# Substitutions in an antibody Fv against a Sphingomonas PqqD family chaperone

One methionine of the target lies where the two antibody chains meet, with a tryptophan from each resting against it. The target is an HPr-rel-A system PqqD family peptide chaperone from Sphingomonas, and the binder is an Fv made of VH and VL. All structures here are predictions, and every change in binding is a computer model's judgment of them, not a measurement.

Target sequence: MAPLPHFRAEPYAVHPVIATADDMTLLFHRASGETHLLAAPMPDMLELLGEAPDTAAGLTARLCDRLGIAVDEEAGTVVSHRLAELEAAGLVWRD

Starting design: VH: EVQLLESGGDLIQPGGSLRLSCAASGVTFDLSWASWVRQAPGKGLEWVSIIIPFKKTNYADSVKGRFTISRDNSKNTLYLQMHSLRAEDTAVYYCARIDNVSANFVWGKGTTVTVSS VL: DIVMTQSPSFLSASVGDRVTITCRASQGIGGFLAWYQQKPGKAPKLLIQAASILLSGVPSRFSGSGSGTEFTLTISSLQPEDFATYYCQQLKNFPWTFGQGTKVEIK

Backbone model:
């Protein structure tokens, strides 16, 4: 079985965070020159991946720990779907 | 092609209950942000409720304790359960889903609730 | 709750006019403001997100500006299809309140 892919993001500090709201972040992506309005939990996911790359399962565990919630199938599904969306936007990539 | 279709709007007496449904096609409610917004006849838009990942919900003060937002992922359907209906709840009710990253809102066509004796 | 106040509530204009609608928040909302267009009998359509980001498919004559508490929607040259009601909505804090609307009608 091939090793599970690791997802990566630039260190979060390199992105100008223009503003934050209760559950959204307005973020400038320097490489693309685009501004993104990111819904939770995407900002936390980017921050965690910027600290260290991880598999989807590893990221799910770290996200749930940060949010103070139990790891379950729903959390894994949220992370997997959001990773695909972030990857399509160029904010995340895999090995 | 993304489409949201609301249903369950009806004429009902004050104090009654209704459940609105919003079925999605071409997109999933699968743990996305989804919201209800209403518009009374001849009036402006009023945000009603939202459900976000990890079953977090929030409500406008005017409906707290009376309305419950929920989602059934197996049916790709958003719900608004309404109890203790009042005349001021009379409105067209729209569902909306956020498209993550772009933060675009996809809106349904609305379903009409009329609360009258 | 954050109160959103639009001005004017009603605006009469001719095709080709430059139209400016303002939206004021009762407290700072950063750039977390959306603009919608609504025609009678139709669902609202999002035009601008995050105060100034024009959504795909929205004509370039629409633009948004502002931050903090004061925001504007500008239509540089009004077209027949732009006669509608426009709403702002803050997305900074729940509840996500709307402005009362600005109806733009033909003069």

Antibody residues carry the prefix VH or VL and are numbered sequentially along each chain, not by an antibody numbering scheme. Residues without a prefix belong to the target.

The methionine is M24, flanked by VH W33 and VL W96. To one side, VL covers the target's strands and the loop bearing D22. To the other, VH meets a helical surface that includes V78, H81 and R82. Each step alters the current lead, the best design so far, and is compared with it.

## Step 1: VH I52->Y, VL F32->W and VL I53->V

Together, these substitutions are predicted to be very damaging. Beforehand, VL F32 spreads over A19, T20, A21, M24, T25, L26 and L37, VL I53 rests on T35, and VH I52 grazes D23. The variant cannot be placed reliably on the target, so its contacts are unknown. The larger aromatics may crowd the interface, but no single substitution can be blamed.

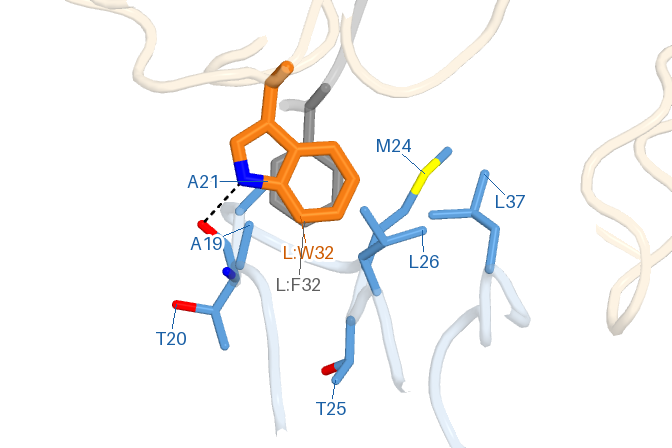
VL F32->W near A19, A21, M24 and L37, with the old side chain gray, the new one orange and target residues blue. Here and below, any dashes link polar atoms that lie close in one sampled model; the text counts only contacts that most of the models share.

## Step 2: VH D30->S, VH F54->H and VL I53->V

This combination is predicted to be harmful. Serine gives up the hydrogen bond from VH D30 to H81, and valine hardly reaches T35. VH F54, in CDR-H2, fills a hydrophobic patch of P41, L67, I69, A75 and V78, of which the more polar histidine keeps only I69 and A75. Any of these losses could contribute.

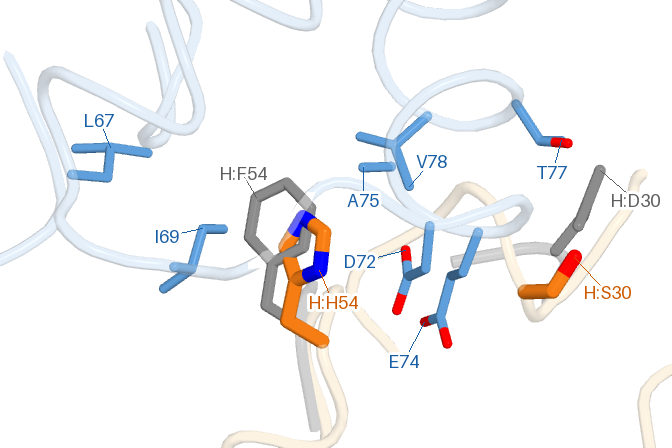
VH F54->H and VH D30->S beside L67, I69, E74, A75 and V78.

## Step 3: VH F54->Y

With this substitution alone, predicted affinity decreases. Tyrosine retains I69 and A75 but loses P41, L67, V78 and the hydrogen bond from its backbone to E74. A hydroxyl is costly to bury without a partner, which may keep the ring from settling into the patch.

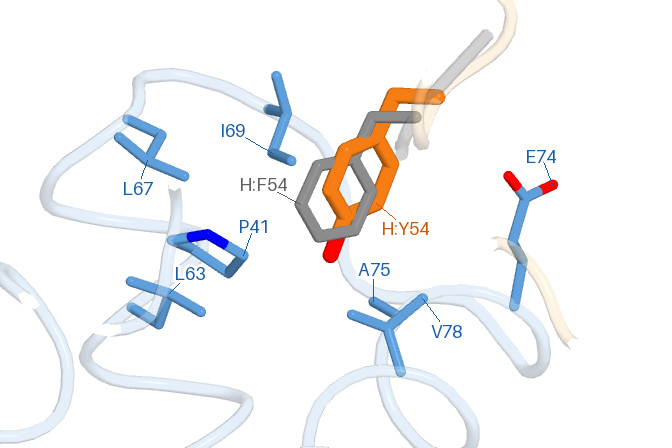
VH F54->Y among P41, L67, I69, A75 and V78.

## Step 4: VH V101->I

Isoleucine at this CDR-H3 position is predicted to be tolerated. It keeps valine's contacts with M42 and E85 and exchanges L38 for A89. The extra carbon seems to shift the packing without improving it, so valine stays.

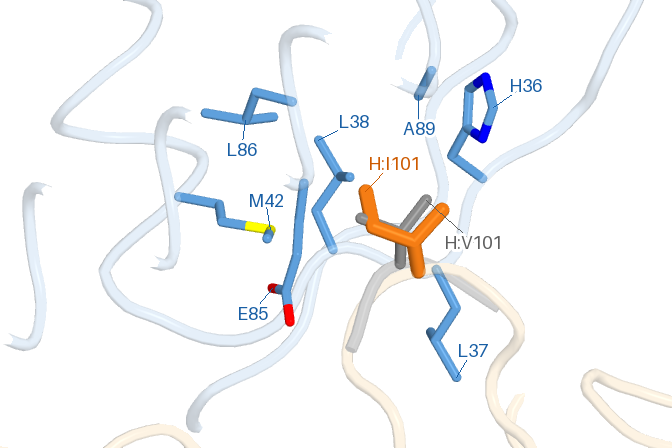
VH V101->I near L38, M42, E85 and A89.

## Step 5: VH L31->F, VH I52->K and VH N100->H

This set is predicted to be advantageous. VH K52 forms a salt bridge with D23, which isoleucine only brushed. VH F31 covers E74, T77 and V78 as leucine did, while VH H100 stays against M42 and R82 but lacks asparagine's hydrogen bond to E85. The charge pair is a plausible source of the gain, though it is not tested alone. All three substitutions enter the current lead.

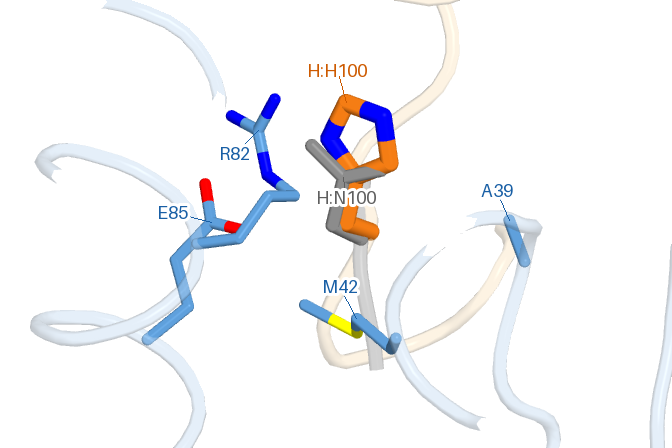
VH N100->H beside A39, M42, R82 and E85.

## Step 6: VH F31->L

Restoring leucine in CDR-H1 is predicted to be harmless. It keeps T77 and V78, drops E74, and hydrogen-bonds to R82 through its backbone. Either hydrophobic side chain appears adequate, which points to VH K52, VH H100 or both for the previous gain. The current lead keeps phenylalanine.

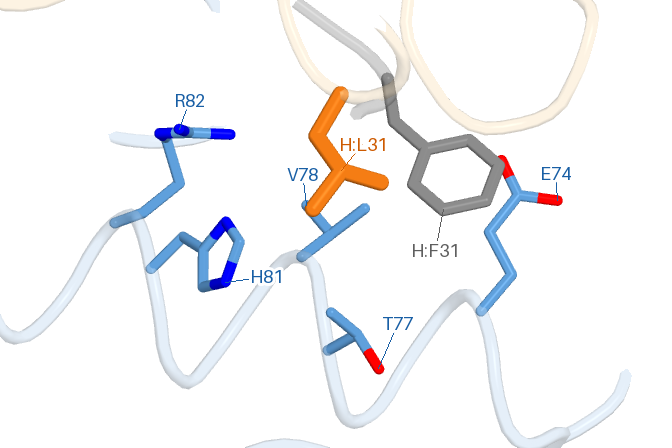
VH F31->L against E74, T77, V78 and R82.

## Step 7: VH F54->V

Predicted affinity falls with valine here. It touches I69 and A75 but lets go of L67, E74 and V78, and a new salt bridge between VH R71 and E74 does not compensate. Valine is nonpolar but short, so the patch seems to require reach as well as hydrophobicity.

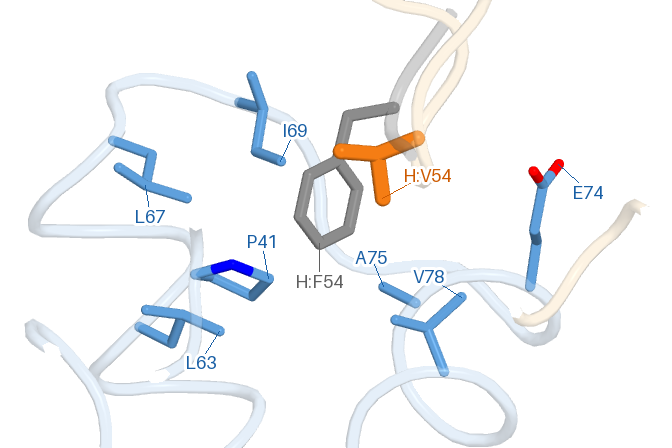
VH F54->V facing L67, I69, A75 and V78.

## Step 8: VL L91->W

Tryptophan in this CDR-L3 position is predicted to be harmful. Leucine only skims A21, whereas the indole lies against M24, and VL F32 loses its own contact with that methionine. The large ring may be displacing a neighbor instead of filling empty space.

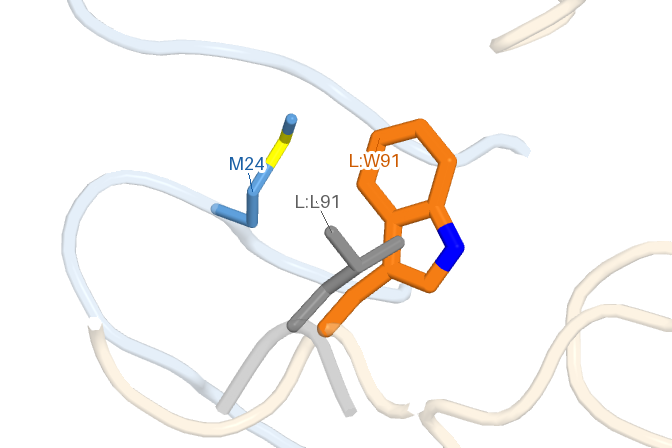
VL L91->W next to M24.

## Step 9: VH F54->Y, VL G31->D and VL N93->Y

Predicted affinity decreases sharply with these three. VH Y54 again holds only I69 and A75, and VL D31, like glycine, makes marginal contact with L26. VL Y93 has no stable partner, whereas asparagine hydrogen-bonded to D22, and the backbone bond between VL K92 and D22 also disappears. The drop exceeds that in step 3, suggesting an added cost from loosening the D22 loop.

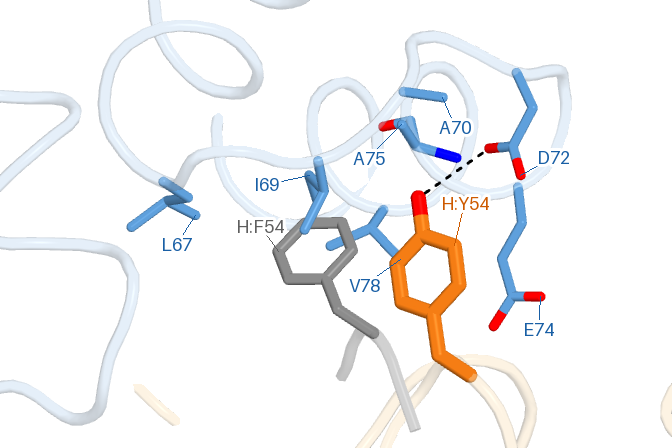
VH F54->Y near L67, I69, E74, A75 and V78.

## Step 10: VL K92->Y

This exchange is predicted to be neutral. Tyrosine loses lysine's hydrogen bond to the T20 backbone but preserves the packing on A21 and the backbone-to-backbone bond with D22. The main chain may matter more here than the side chain. Lysine is retained.

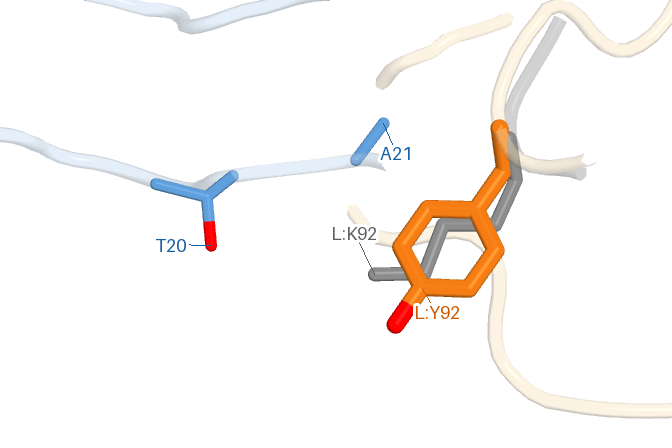
VL K92->Y beside T20 and A21.

## Step 11: VL A50->S

Serine in CDR-L2 leaves predicted affinity essentially unchanged. It sits against L26, which alanine touches only lightly in the current lead. Both residues are small and apparently fit, and alanine remains.

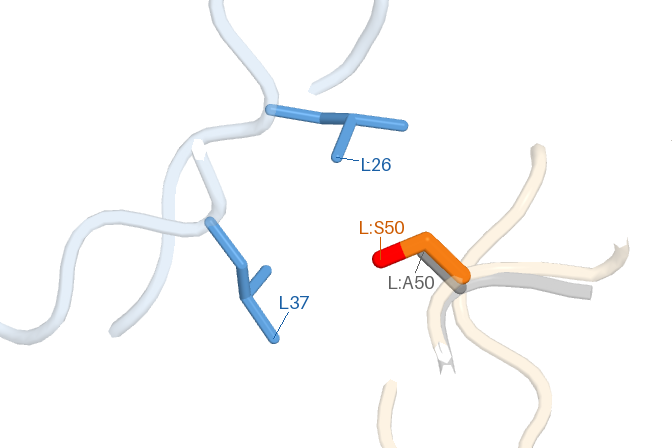
VL A50->S near L26 and L37.

## Step 12: VL F32->I

Predicted affinity increases greatly with isoleucine in CDR-L1. It keeps A19, A21 and L37 while giving up the ring's contacts with T20, M24 and L26. The contacts alone do not explain the gain, although a compact, branched side chain may seat more easily against the strands. VL I32 joins the current lead.

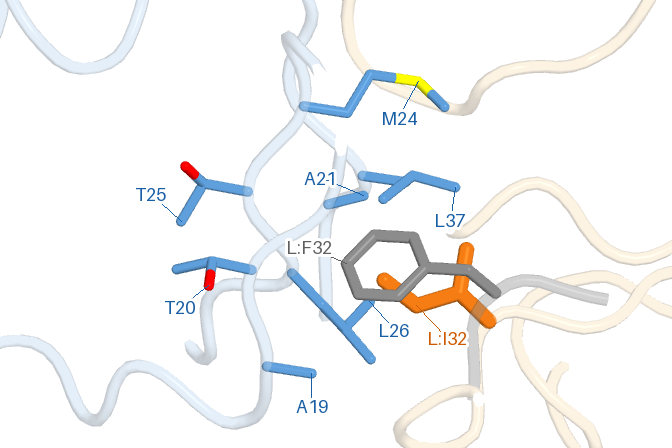
VL F32->I over A19, T20, A21, M24, L26 and L37.

## Step 13: VL L91->F

Phenylalanine is predicted to be tolerated. Leucine now lies against M24, while the ring only grazes A21 and M24. With no benefit from this aromatic and a penalty from tryptophan in step 8, extra bulk appears to offer nothing here. Leucine stays.

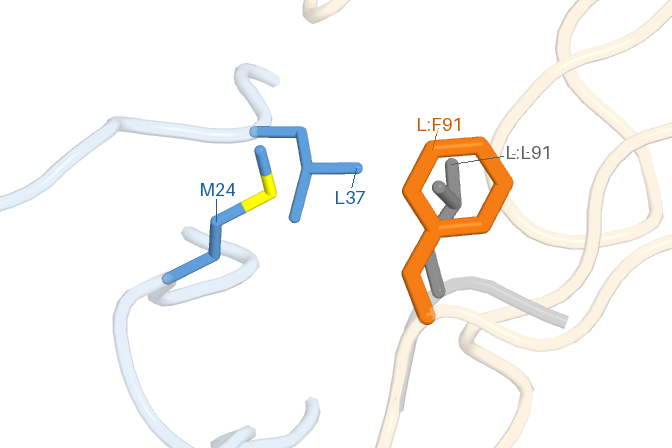
VL L91->F near M24 and L37.

## Step 14: VH P53->D

This CDR-H2 substitution is predicted to be helpful. Aspartate keeps proline's contact with V78, adds P41 and forms a salt bridge with R82. VH F54 also regains P41, though it releases E74, and VH H100 loses a hydrogen bond to R82. Pairing the arginine with an opposite charge probably outweighs these losses, and VH D53 is carried forward.

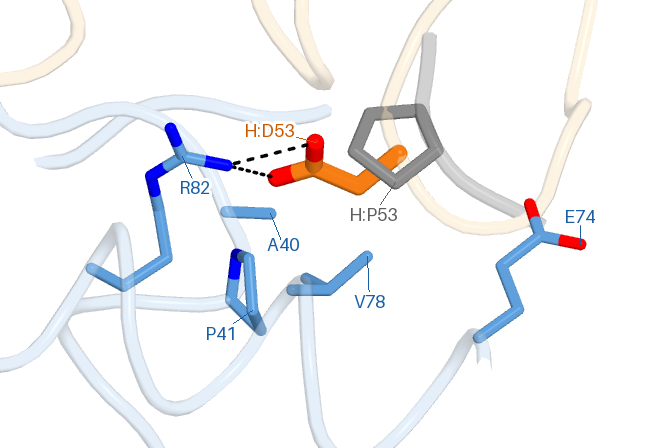
VH P53->D beside P41, V78 and R82.

## Step 15: VL A50->F

A phenylalanine here is predicted to be severely damaging. The ring extends beyond alanine's partner, L26, to T35 and L37. Across the interface, however, VH W33 loses its hydrogen bond to the A40 backbone, VH F54 leaves L67, and VH V101 leaves E85. Since serine is tolerated, size is the likely problem: the ring may wedge the Fv out of position.

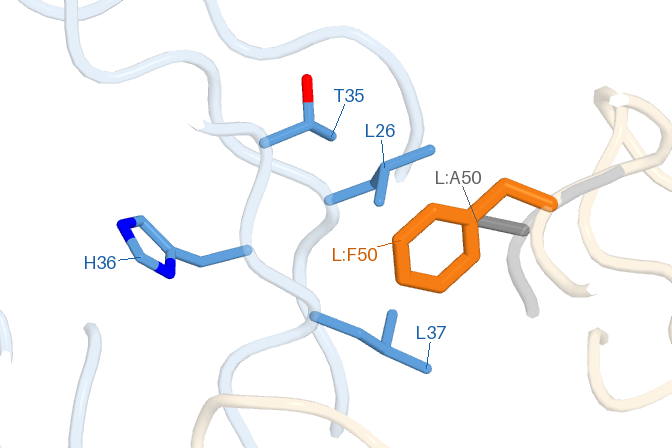
VL A50->F against L26, T35 and L37.

## Step 16: VH A103->R

Arginine in CDR-H3 lowers predicted affinity. It trades alanine's packing on L37 for a hydrogen bond to the T35 backbone. Meanwhile, VH W33 loses its bond to A40, and VH H100 loses both M42 and its backbone bond with A39. Accommodating the long, charged side chain seems to disturb the center of the interface.

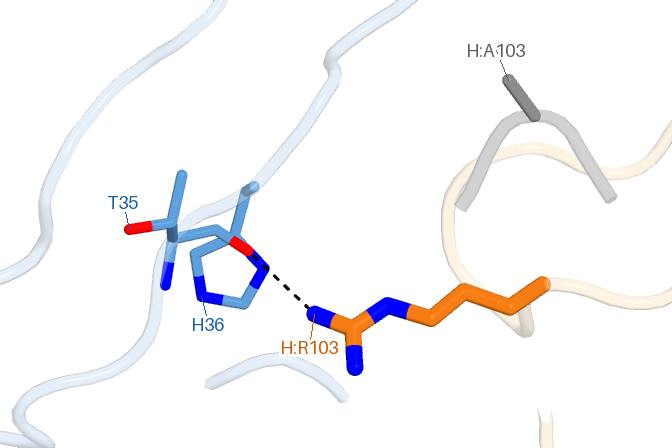
VH A103->R near T35 and H36, with the old binder laid onto the new pose.

## Step 17: VL Q49->V

This framework substitution is predicted to be harmful. Glutamine reaches L37, but valine makes no lasting contact with the target. Although more hydrophobic, it is probably too short to span the gap.

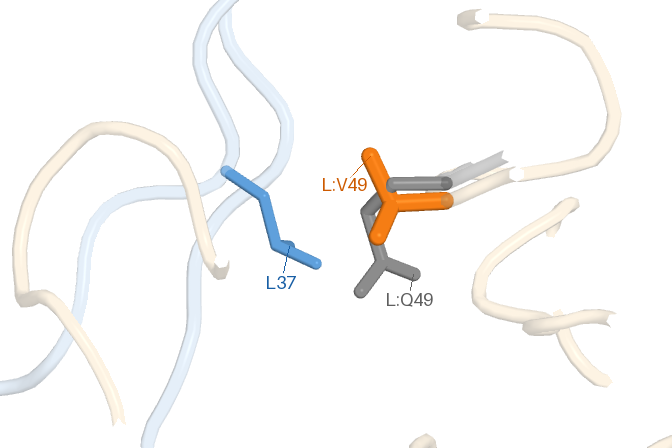
VL Q49->V near L37.

## The resulting design

The best design is the lead from step 14, carrying VH L31->F, VH I52->K, VH P53->D, VH N100->H and VL F32->I. Its predicted affinity is far higher than at the start, and its interface is modelled with confidence.

Final design: VH: EVQLLESGGDLIQPGGSLRLSCAASGVTFDFSWASWVRQAPGKGLEWVSIIKDFKKTNYADSVKGRFTISRDNSKNTLYLQMHSLRAEDTAVYYCARIDHVSANFVWGKGTTVTVSS VL: DIVMTQSPSFLSASVGDRVTITCRASQGIGGILAWYQQKPGKAPKLLIQAASILLSGVPSRFSGSGSGTEFTLTISSLQPEDFATYYCQQLKNFPWTFGQGTKVEIK

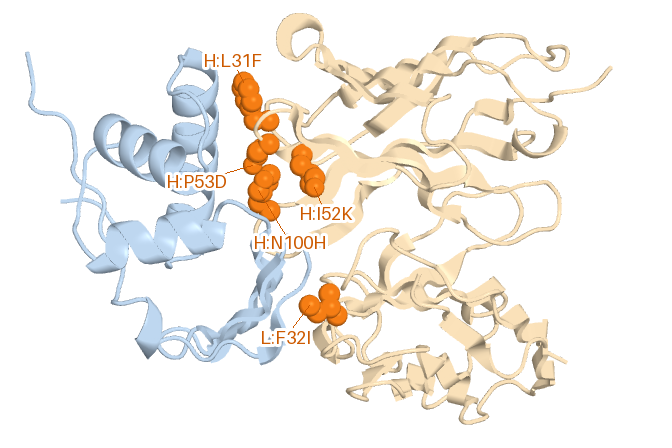
The final complex, with the target pale blue, the binder pale orange and side chains that differ from the start as orange spheres.

## What this target wants from a binder

On the helical side, the predictions favor phenylalanine at VH 54 for the patch around L67, I69 and V78, and either leucine or phenylalanine at VH 31. They also favor complementary charges: VH D53 for R82 and, less certainly, VH K52 for D23. VH K55 pairs with E74 in the final model but is never varied.

In the center, the favored design keeps VH W33 and VL W96 on M24, VH H100 bonded to the A39 backbone, and a branched hydrophobic residue at VH 101. Over the strands, the predictions prefer isoleucine at VL 32, small residues at VL 50 and VH 103, and the reach of VL Q49 toward L37. Preserving the hydrogen bonds from VL 92–94 to D22 also appears worthwhile.

The changes they disfavor are a shorter or more polar residue at VH 54, a shortened VL 49, and bulk at VL 50, VH 103 or, in tryptophan's case, VL 91. A side chain that gains contacts of its own can still lower predicted affinity when its neighbors lose theirs.